The starting design is a nanobody, a single antibody domain that presents three binding loops, CDR1, CDR2 and CDR3. Its target is a heavy metal transport/detoxification protein from Alphaproteobacteria, or possibly one domain of it. At the outset, the nanobody has no position on the target that can be predicted with confidence. All structures and binding effects described here come from computation, not from laboratory measurement.

Target sequence: MQFHIDTMTCFGCARSVTKAIQSVDPAAVVKADPENRKIEVETSAGRADIESVLADAGYPASREAA

Starting nanobody: EVQLVESGGGLVQAGGSLRLSCAASGSISSSSVNRWYRQAPGKQRELVASIYRSGSTEYVDSVKGRFTISRDNAENTLYLQMNSLKPEDTAVYYCWDLIVRGGIREYWGQGTQVTVSS

Modelled complex:
Amino acid sequence: MQFHIDTMTCFGCARSVTKAIQSVDPAAVVKADPENRKIEVETSAGRADIESVLADAGYPASREAA
Amino acid sequence: EVQLVESGGGLVQAGGSLRLSCAASGSISSSSVNRWYRQAPGKQRELVASIYRSGSTEYVDSVKGRFTISRDNAENTLYLQMNSLKPEDTAVYYCWDLIVRGGIREYWGQGTQVTVSS
């Protein structure tokens, strides 16, 4: 599943996003692309649960990439 | 600082029910995910149930339909209702709390023994 994260603008932000997701699912695979403010996540956790964790971390996901 | 206080463990006959409680005290209690884990003697610790901030729940197949995880957001208390208990449910049950706001932190309870006799 893919997410657009407007506030993830640098590698340090991408590490924080990855860490937050992996704290929920340690087996999750996260591919971060901060230049496009996008991540791809492979996880058994639900989309809504990942969105909630991202928001809690200060990196809320957009609903649409427009 | 967060302390997790577990209660409700003990000895119960097969087919019986038990409710575990886990209360956070003395700190910020804005949990993103809460879980119950268990570890039987000589085995690796396994996930039993998860509840997310959204209210979504997940269960390992072996307890599905028998166990119910729930969370009281106002009290920041986590519950595990265990019904139709079997001897193979005998384990130390651990409460787990993940807080992400303000930095990622995870906390473990000390564990409570659940013993199911036949």

Residues are numbered sequentially along each chain, not by an antibody convention. Each step mutates the incumbent, meaning the best design so far, and is judged against it.

## Step 1: Positions 52 and 98

In this model, changing the binder's tyrosine 52 to arginine and leucine 98 to glycine appears to leave it worse at binding the target. The first mutation trades an aromatic ring in CDR2 for a long, positively charged side chain, and the second strips a hydrophobic side chain from CDR3. Neither design has a dependable placement, so there are no contacts to explain the loss or to divide it between the mutations. The starting design remains the incumbent.

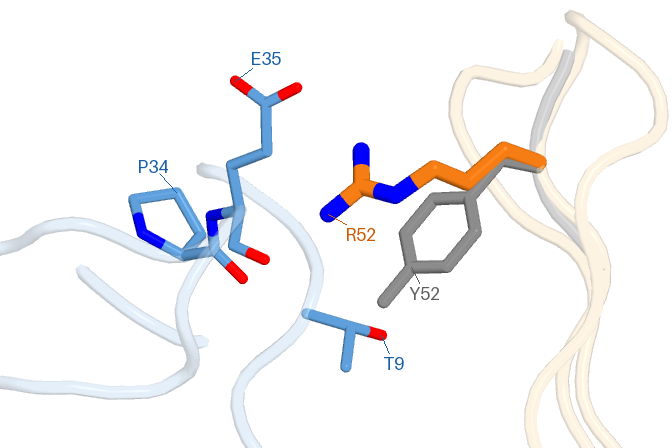
Tyrosine 52 to arginine, with the old binder laid onto the new pose near target Thr9, Pro34 and Glu35; in the close-ups, the old side chain is gray, the new one orange and the target's residues blue. These views use one predicted model apiece and draw its polar contacts as dashes; the discussion ignores those that don't recur across predictions.

## Step 2: Position 52

With tyrosine 52 to lysine in place, predicted binding rises. The nanobody now settles into a definable position, with its Lys52 lying against the target's Val24, Ala45 and Asp49. Lysine has a hydrocarbon stem that can cover small nonpolar residues, and its positive tip may suit the neighborhood of an aspartate, although no salt bridge is seen. The Lys52 design becomes the incumbent.

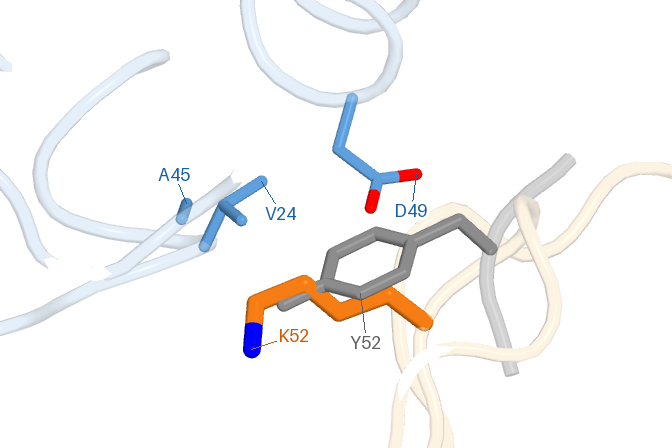
Tyrosine 52 to lysine, shown with target Val24, Ala45 and Asp49.

## Step 3: Positions 32 and 99

The computed outcome of serine 32 to asparagine together with isoleucine 99 to arginine is a gain in binding. In CDR1, Ser32 only grazes the target's Val24, Val53 and Asp56, whereas Asn32 forms a hydrogen bond to Asp56. Asparagine reaches farther than serine, and its amide is a good donor to a carboxylate.

Position 99, in CDR3, makes no lasting contact with the target as either residue. The new hydrogen bond is thus the more visible explanation, but an indirect contribution from Arg99 cannot be excluded. Both mutations are carried forward.

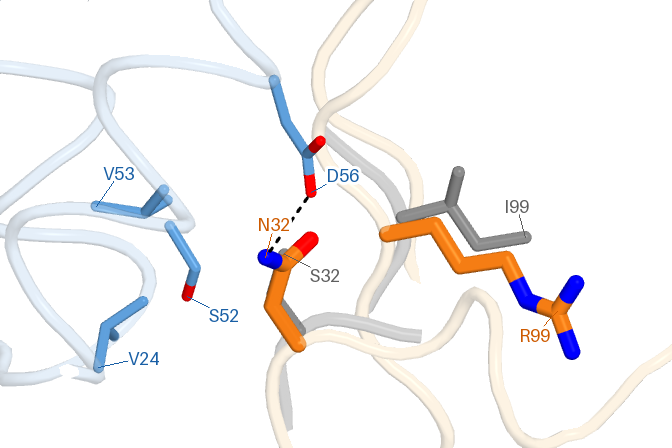
Serine 32 to asparagine and isoleucine 99 to arginine, shown with target Val24, Ser52, Val53 and Asp56.

## Step 4: Position 35

Once arginine 35 is changed to isoleucine, the modelled interaction is severely undermined. In the incumbent, Arg35 of CDR1 donates a hydrogen bond to the backbone of the target's Val24. Isoleucine is shorter and has no side-chain donor, and the variant can no longer be placed reliably. This suggests that the arginine helps fix the nanobody's position, and it stays.

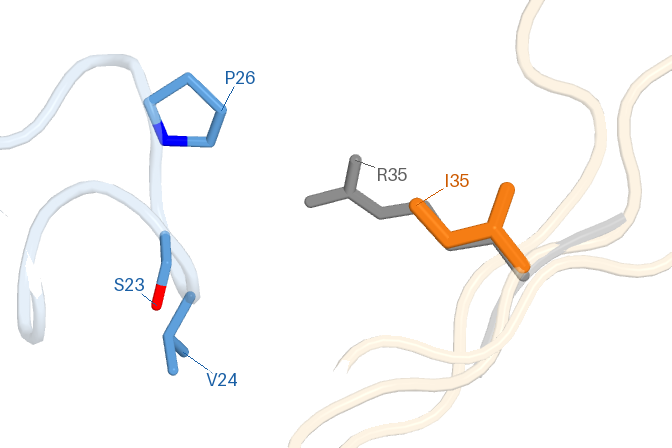
Arginine 35 to isoleucine, with the variant laid onto the earlier design's pose beside target Ser23, Val24 and Pro26.

## Step 5: Position 100

In the predictions, valine 100 to serine appears to compromise binding badly. The binder's Val100, in CDR3, rests against Val53, Asp56 and Ala57 on a target helix. With serine, the complex has no well-defined arrangement. A small, polar side chain is probably a poor cover for the nonpolar surface of a valine and an alanine. The incumbent keeps Val100.

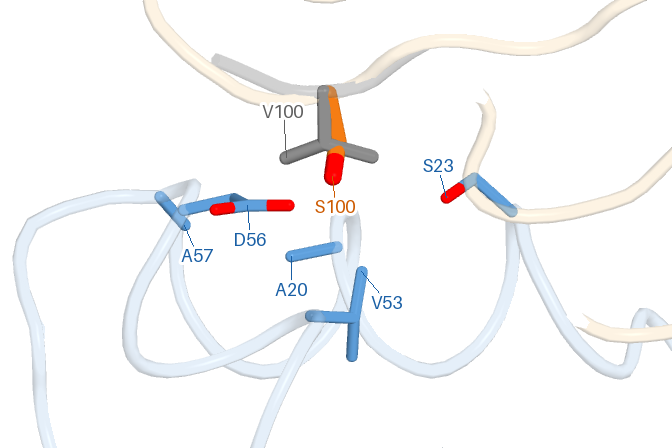
Valine 100 to serine, with the variant laid onto the earlier design's pose beside target Ala20, Ser23, Val53, Asp56 and Ala57.

## Step 6: Position 52

Changing lysine 52 back to tyrosine is predicted to make the nanobody a tighter binder than the incumbent. Lys52 touches the target's Val24, Ala45 and Asp49, while the restored ring lies against Ala45 and Asp49. Elsewhere, the binder's Asn32 picks up contact with target Val53 and its Val100 gives that contact up.

These shifts do not clearly explain why the preference of step 2 reverses. What has changed in between is the arrival of Asn32 and Arg99. Perhaps, with those present, the nanobody sits steadily enough to benefit from a broad, rigid ring. Tyr52 is carried forward, a reminder that a residue's value depends on the sequence around it.

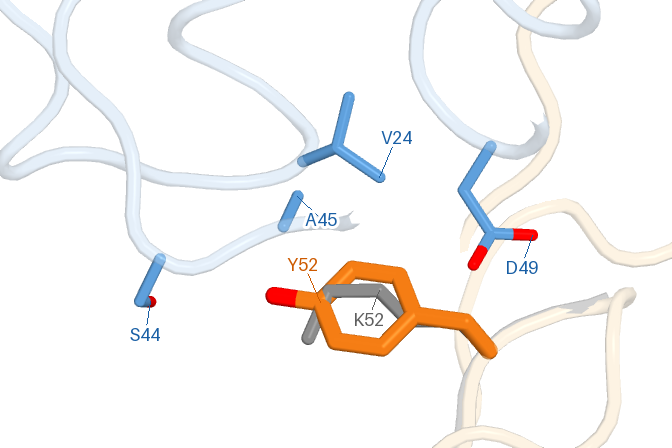
Lysine 52 to tyrosine, shown with target Val24, Ser44, Ala45 and Asp49.

## Step 7: Positions 29 and 33

In this model, serine 29 to threonine combined with valine 33 to isoleucine appears to leave the binder better at binding the target. Both mutations are in CDR1, and each adds one carbon. Position 29 has no consistent target contact before or after. Ile33 leans on the target's Val24, as Val33 does, while the binder's Leu98 loses its contact with that residue.

Isoleucine may fill the space beside Val24 more snugly, though the paired test cannot assign the gain to it alone. Thr29 and Ile33 both join the incumbent.

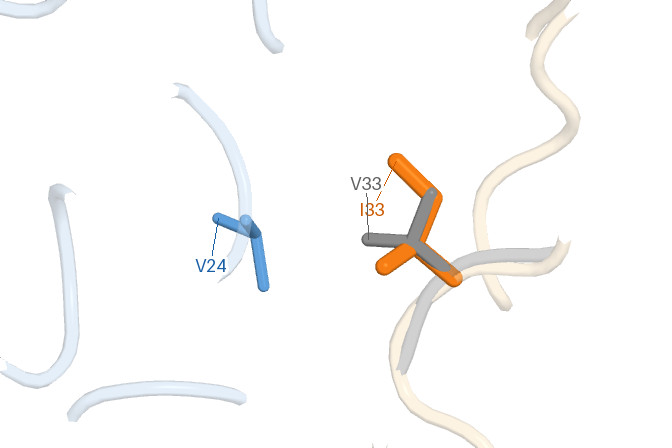
Valine 33 to isoleucine, shown with target Val24.

## Step 8: Position 33

With isoleucine 33 changed to methionine, predicted binding falls. Met33 still meets the target's Val24, and the binder's Leu98 regains contact there too, so the contacts alone do not account for the decline. One possibility is that flexible, unbranched methionine fits less firmly than isoleucine, whose branch near the backbone restricts its shape. Ile33 stays.

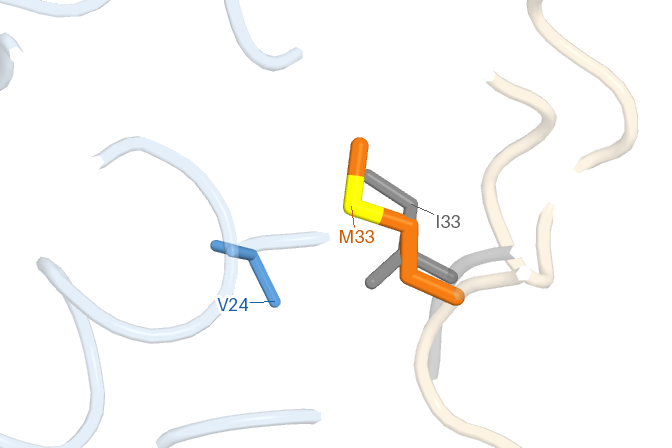
Isoleucine 33 to methionine, shown with target Val24.

## Step 9: Position 52

The computed outcome of tyrosine 52 to valine is a large loss of binding. In the current incumbent, the ring spans the target's Val24, Ala45 and Asp49. With valine, no trustworthy placement emerges. Both tyrosine and lysine can reach across this patch, so the likely shortcoming of valine is its length, for which being hydrophobic does not compensate. Tyr52 is retained.

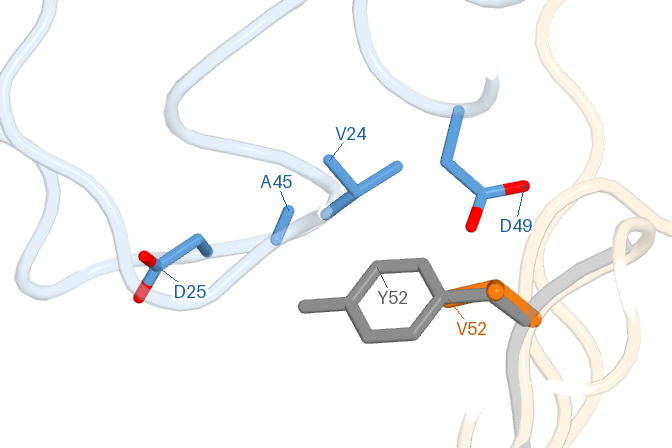
Tyrosine 52 to valine, with the variant laid onto the earlier design's pose beside target Val24, Asp25, Ala45 and Asp49.

## Step 10: Position 54

Once serine 54 is changed to threonine, the modelled interaction is greatly weakened. Ser54, in CDR2, holds the target's Asp49 by hydrogen bonds from both its backbone and its side chain. Thr54 keeps only the side-chain bond.

The disturbance spreads. The binder's Tyr52 loses target Ala45, and its Asn32 loses target Val53. Its Glu58 gives up a hydrogen bond to target Ser44 and ends up close to Asp49, bringing two negative charges together. New contacts, from binder Ile33 to Val53 and a hydrogen bond from binder Ser56 to Asp49, evidently do not compensate. The added methyl group probably disrupts a close fit around the aspartate, and the incumbent keeps Ser54.

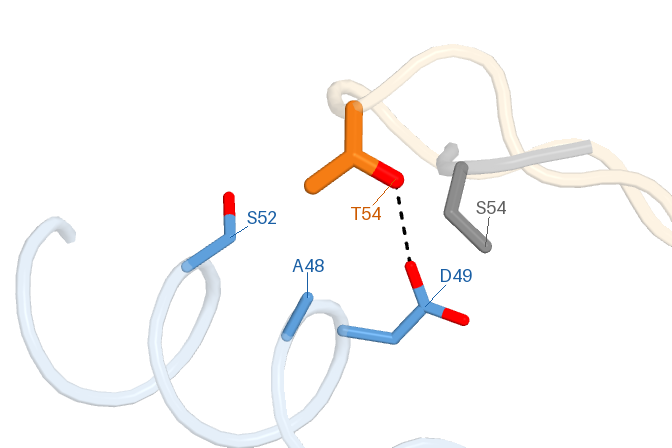
Serine 54 to threonine, shown with target Ala48, Asp49 and Ser52.

## Step 11: Positions 52 and 98

In the predictions, tyrosine 52 to glycine with leucine 98 to isoleucine appears to compromise binding severely. Glycine removes the whole side chain that covers the target's Val24, Ala45 and Asp49, and isoleucine reshapes the one that touches target Ser23. The variant's position on the target becomes uncertain. Given step 9, losing the ring could be enough to explain this, but the effect of Ile98 is unknown. Neither mutation is kept.

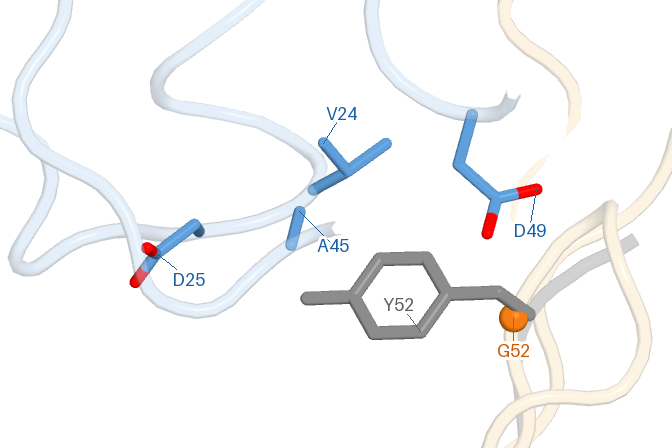
Tyrosine 52 to glycine, with the variant laid onto the earlier design's pose beside target Val24, Asp25, Ala45 and Asp49.

## Step 12: Positions 32 and 58

Asparagine 32 to proline, paired with glutamate 58 to asparagine, is predicted to make the nanobody a looser binder. Pro32 keeps contact with the target's Val53 and adds Val24, but it cannot donate the hydrogen bond to Asp56. In CDR2, the shorter Asn58 loses the hydrogen bond to target Ser44 and finds no stable replacement.

The binder's Arg101 also loses its salt bridge to Asp56, while its Arg53 gains a hydrogen bond to target Ser52 and its Val100 returns to Val53. The lost polar contacts plausibly outweigh these gains, though either mutation could be responsible. The incumbent is unchanged.

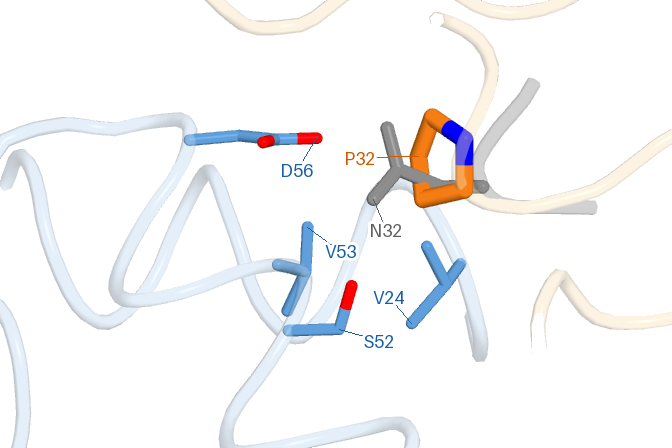
Asparagine 32 to proline, shown with target Val24, Ser52, Val53 and Asp56.

## Step 13: Position 35

In this model, arginine 35 to tryptophan appears to leave the binder far worse at binding the target. The variant has no credible docked position to compare with the incumbent's, where Arg35 bonds to the backbone of target Val24. Tryptophan has a donor, but it is fixed in a bulky ring. Together with step 4, this suggests a need for a slender, flexible side chain with donors at its tip. Arg35 stays.

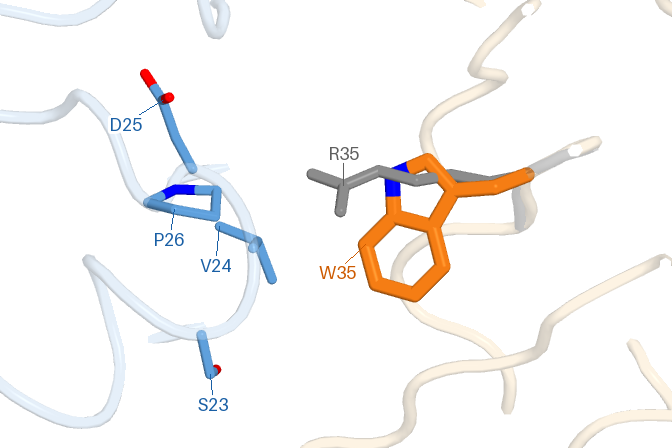
Arginine 35 to tryptophan, with the variant laid onto the earlier design's pose beside target Ser23, Val24, Asp25 and Pro26.

## Step 14: Positions 32 and 101

With asparagine 32 changed to histidine and arginine 101 to phenylalanine, predicted binding falls steeply. Both original residues engage the target's Asp56: Asn32 by a hydrogen bond, and Arg101, in CDR3, by close packing and a salt bridge. With two rings in their place, the binding arrangement is no longer resolved. Crowding or the loss of polar partners for Asp56 could be the cause, and this pair cannot tell us which position matters more. Both mutations are dropped.

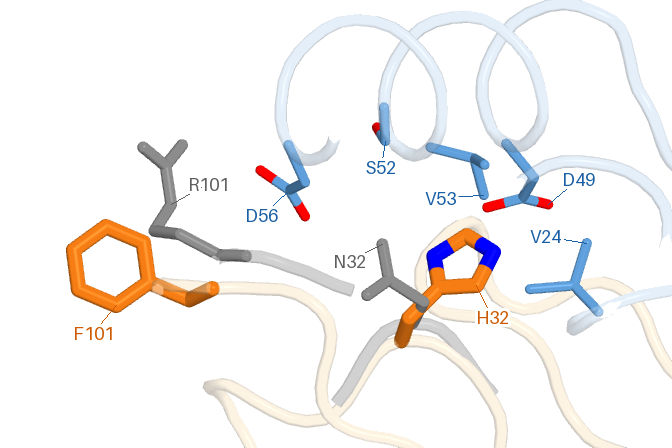
Asparagine 32 to histidine and arginine 101 to phenylalanine, with the variant laid onto the earlier design's pose beside target Val24, Asp49, Ser52, Val53 and Asp56.

## Step 15: Position 101

The computed outcome of arginine 101 to leucine is no real change in binding. Leu101 still lies against the target's Asp56, but without the salt bridge. That charge pair therefore seems dispensable, perhaps because water competes for it or because the binder's Asn32 already offers the aspartate a partner. With nothing gained, the incumbent keeps Arg101.

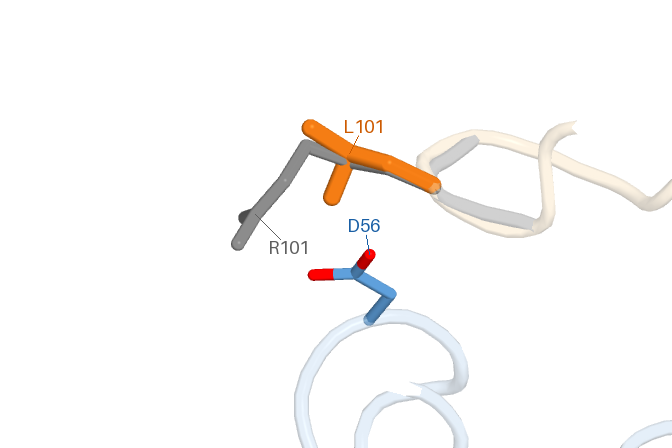
Arginine 101 to leucine, shown with target Asp56.

## Step 16: Positions 32 and 101

Once asparagine 32 is changed to glycine and arginine 101 to serine, the modelled interaction is heavily undermined. The mutations remove the amide that bonds to target Asp56 and most of the side chain that lies against it, and the nanobody has no convincing placement. Since step 15 tolerates losing the salt bridge, suspicion falls on the missing asparagine, the reduced bulk at 101, or both. The incumbent stands.

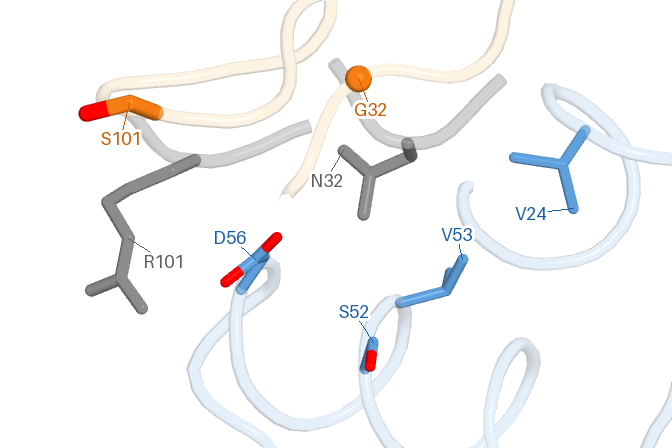
Asparagine 32 to glycine and arginine 101 to serine, with the variant laid onto the earlier design's pose beside target Val24, Ser52, Val53 and Asp56.

## The resulting design

The best design overall is the one from step 7. It differs from the start by serine 29 to threonine, serine 32 to asparagine, valine 33 to isoleucine and isoleucine 99 to arginine. It is predicted to bind far better than the starting nanobody, with moderate confidence in the modelled interface.

Final nanobody: EVQLVESGGGLVQAGGSLRLSCAASGSITSSNINRWYRQAPGKQRELVASIYRSGSTEYVDSVKGRFTISRDNAENTLYLQMNSLKPEDTAVYYCWDLRVRGGIREYWGQGTQVTVSS

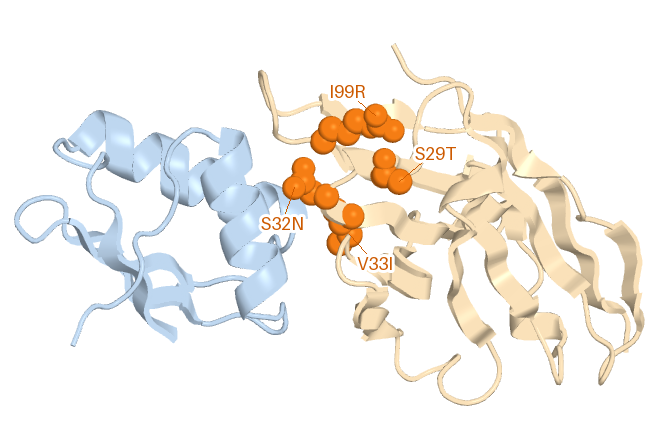
The whole final complex, with the target pale blue, the binder pale orange and the side chains that differ from the start as orange spheres.

## What this target wants

The modelled site is mostly helical, combining a nonpolar patch around the target's Val24, Val53 and Ala57 with two acidic residues, Asp49 and Asp56. On the nonpolar surface, the predictions favor branched hydrophobic residues at binder positions 33 and 100, and a long side chain at 52, with tyrosine preferred once Asn32 and Arg99 are present. For hydrogen bonds, they favor Arg35 for the backbone of Val24, a small Ser54 for Asp49 and, on less direct evidence, Asn32 for Asp56. Position 101 accepts either arginine or leucine.

Other contacts are not tested in isolation: binder Arg53 forms a salt bridge with Asp56, Glu58 bonds to Ser44, Leu98 touches Ser23, and Ile104 rests against Lys19 and Ser23.

The predictions argue against a short side chain at 52, serine at 100, methionine at 33, isoleucine or tryptophan at 35, and even one extra methyl group at 54. They also discourage moving a negative charge toward Asp49, or replacing the partners of Asp56 at positions 32 and 101 together.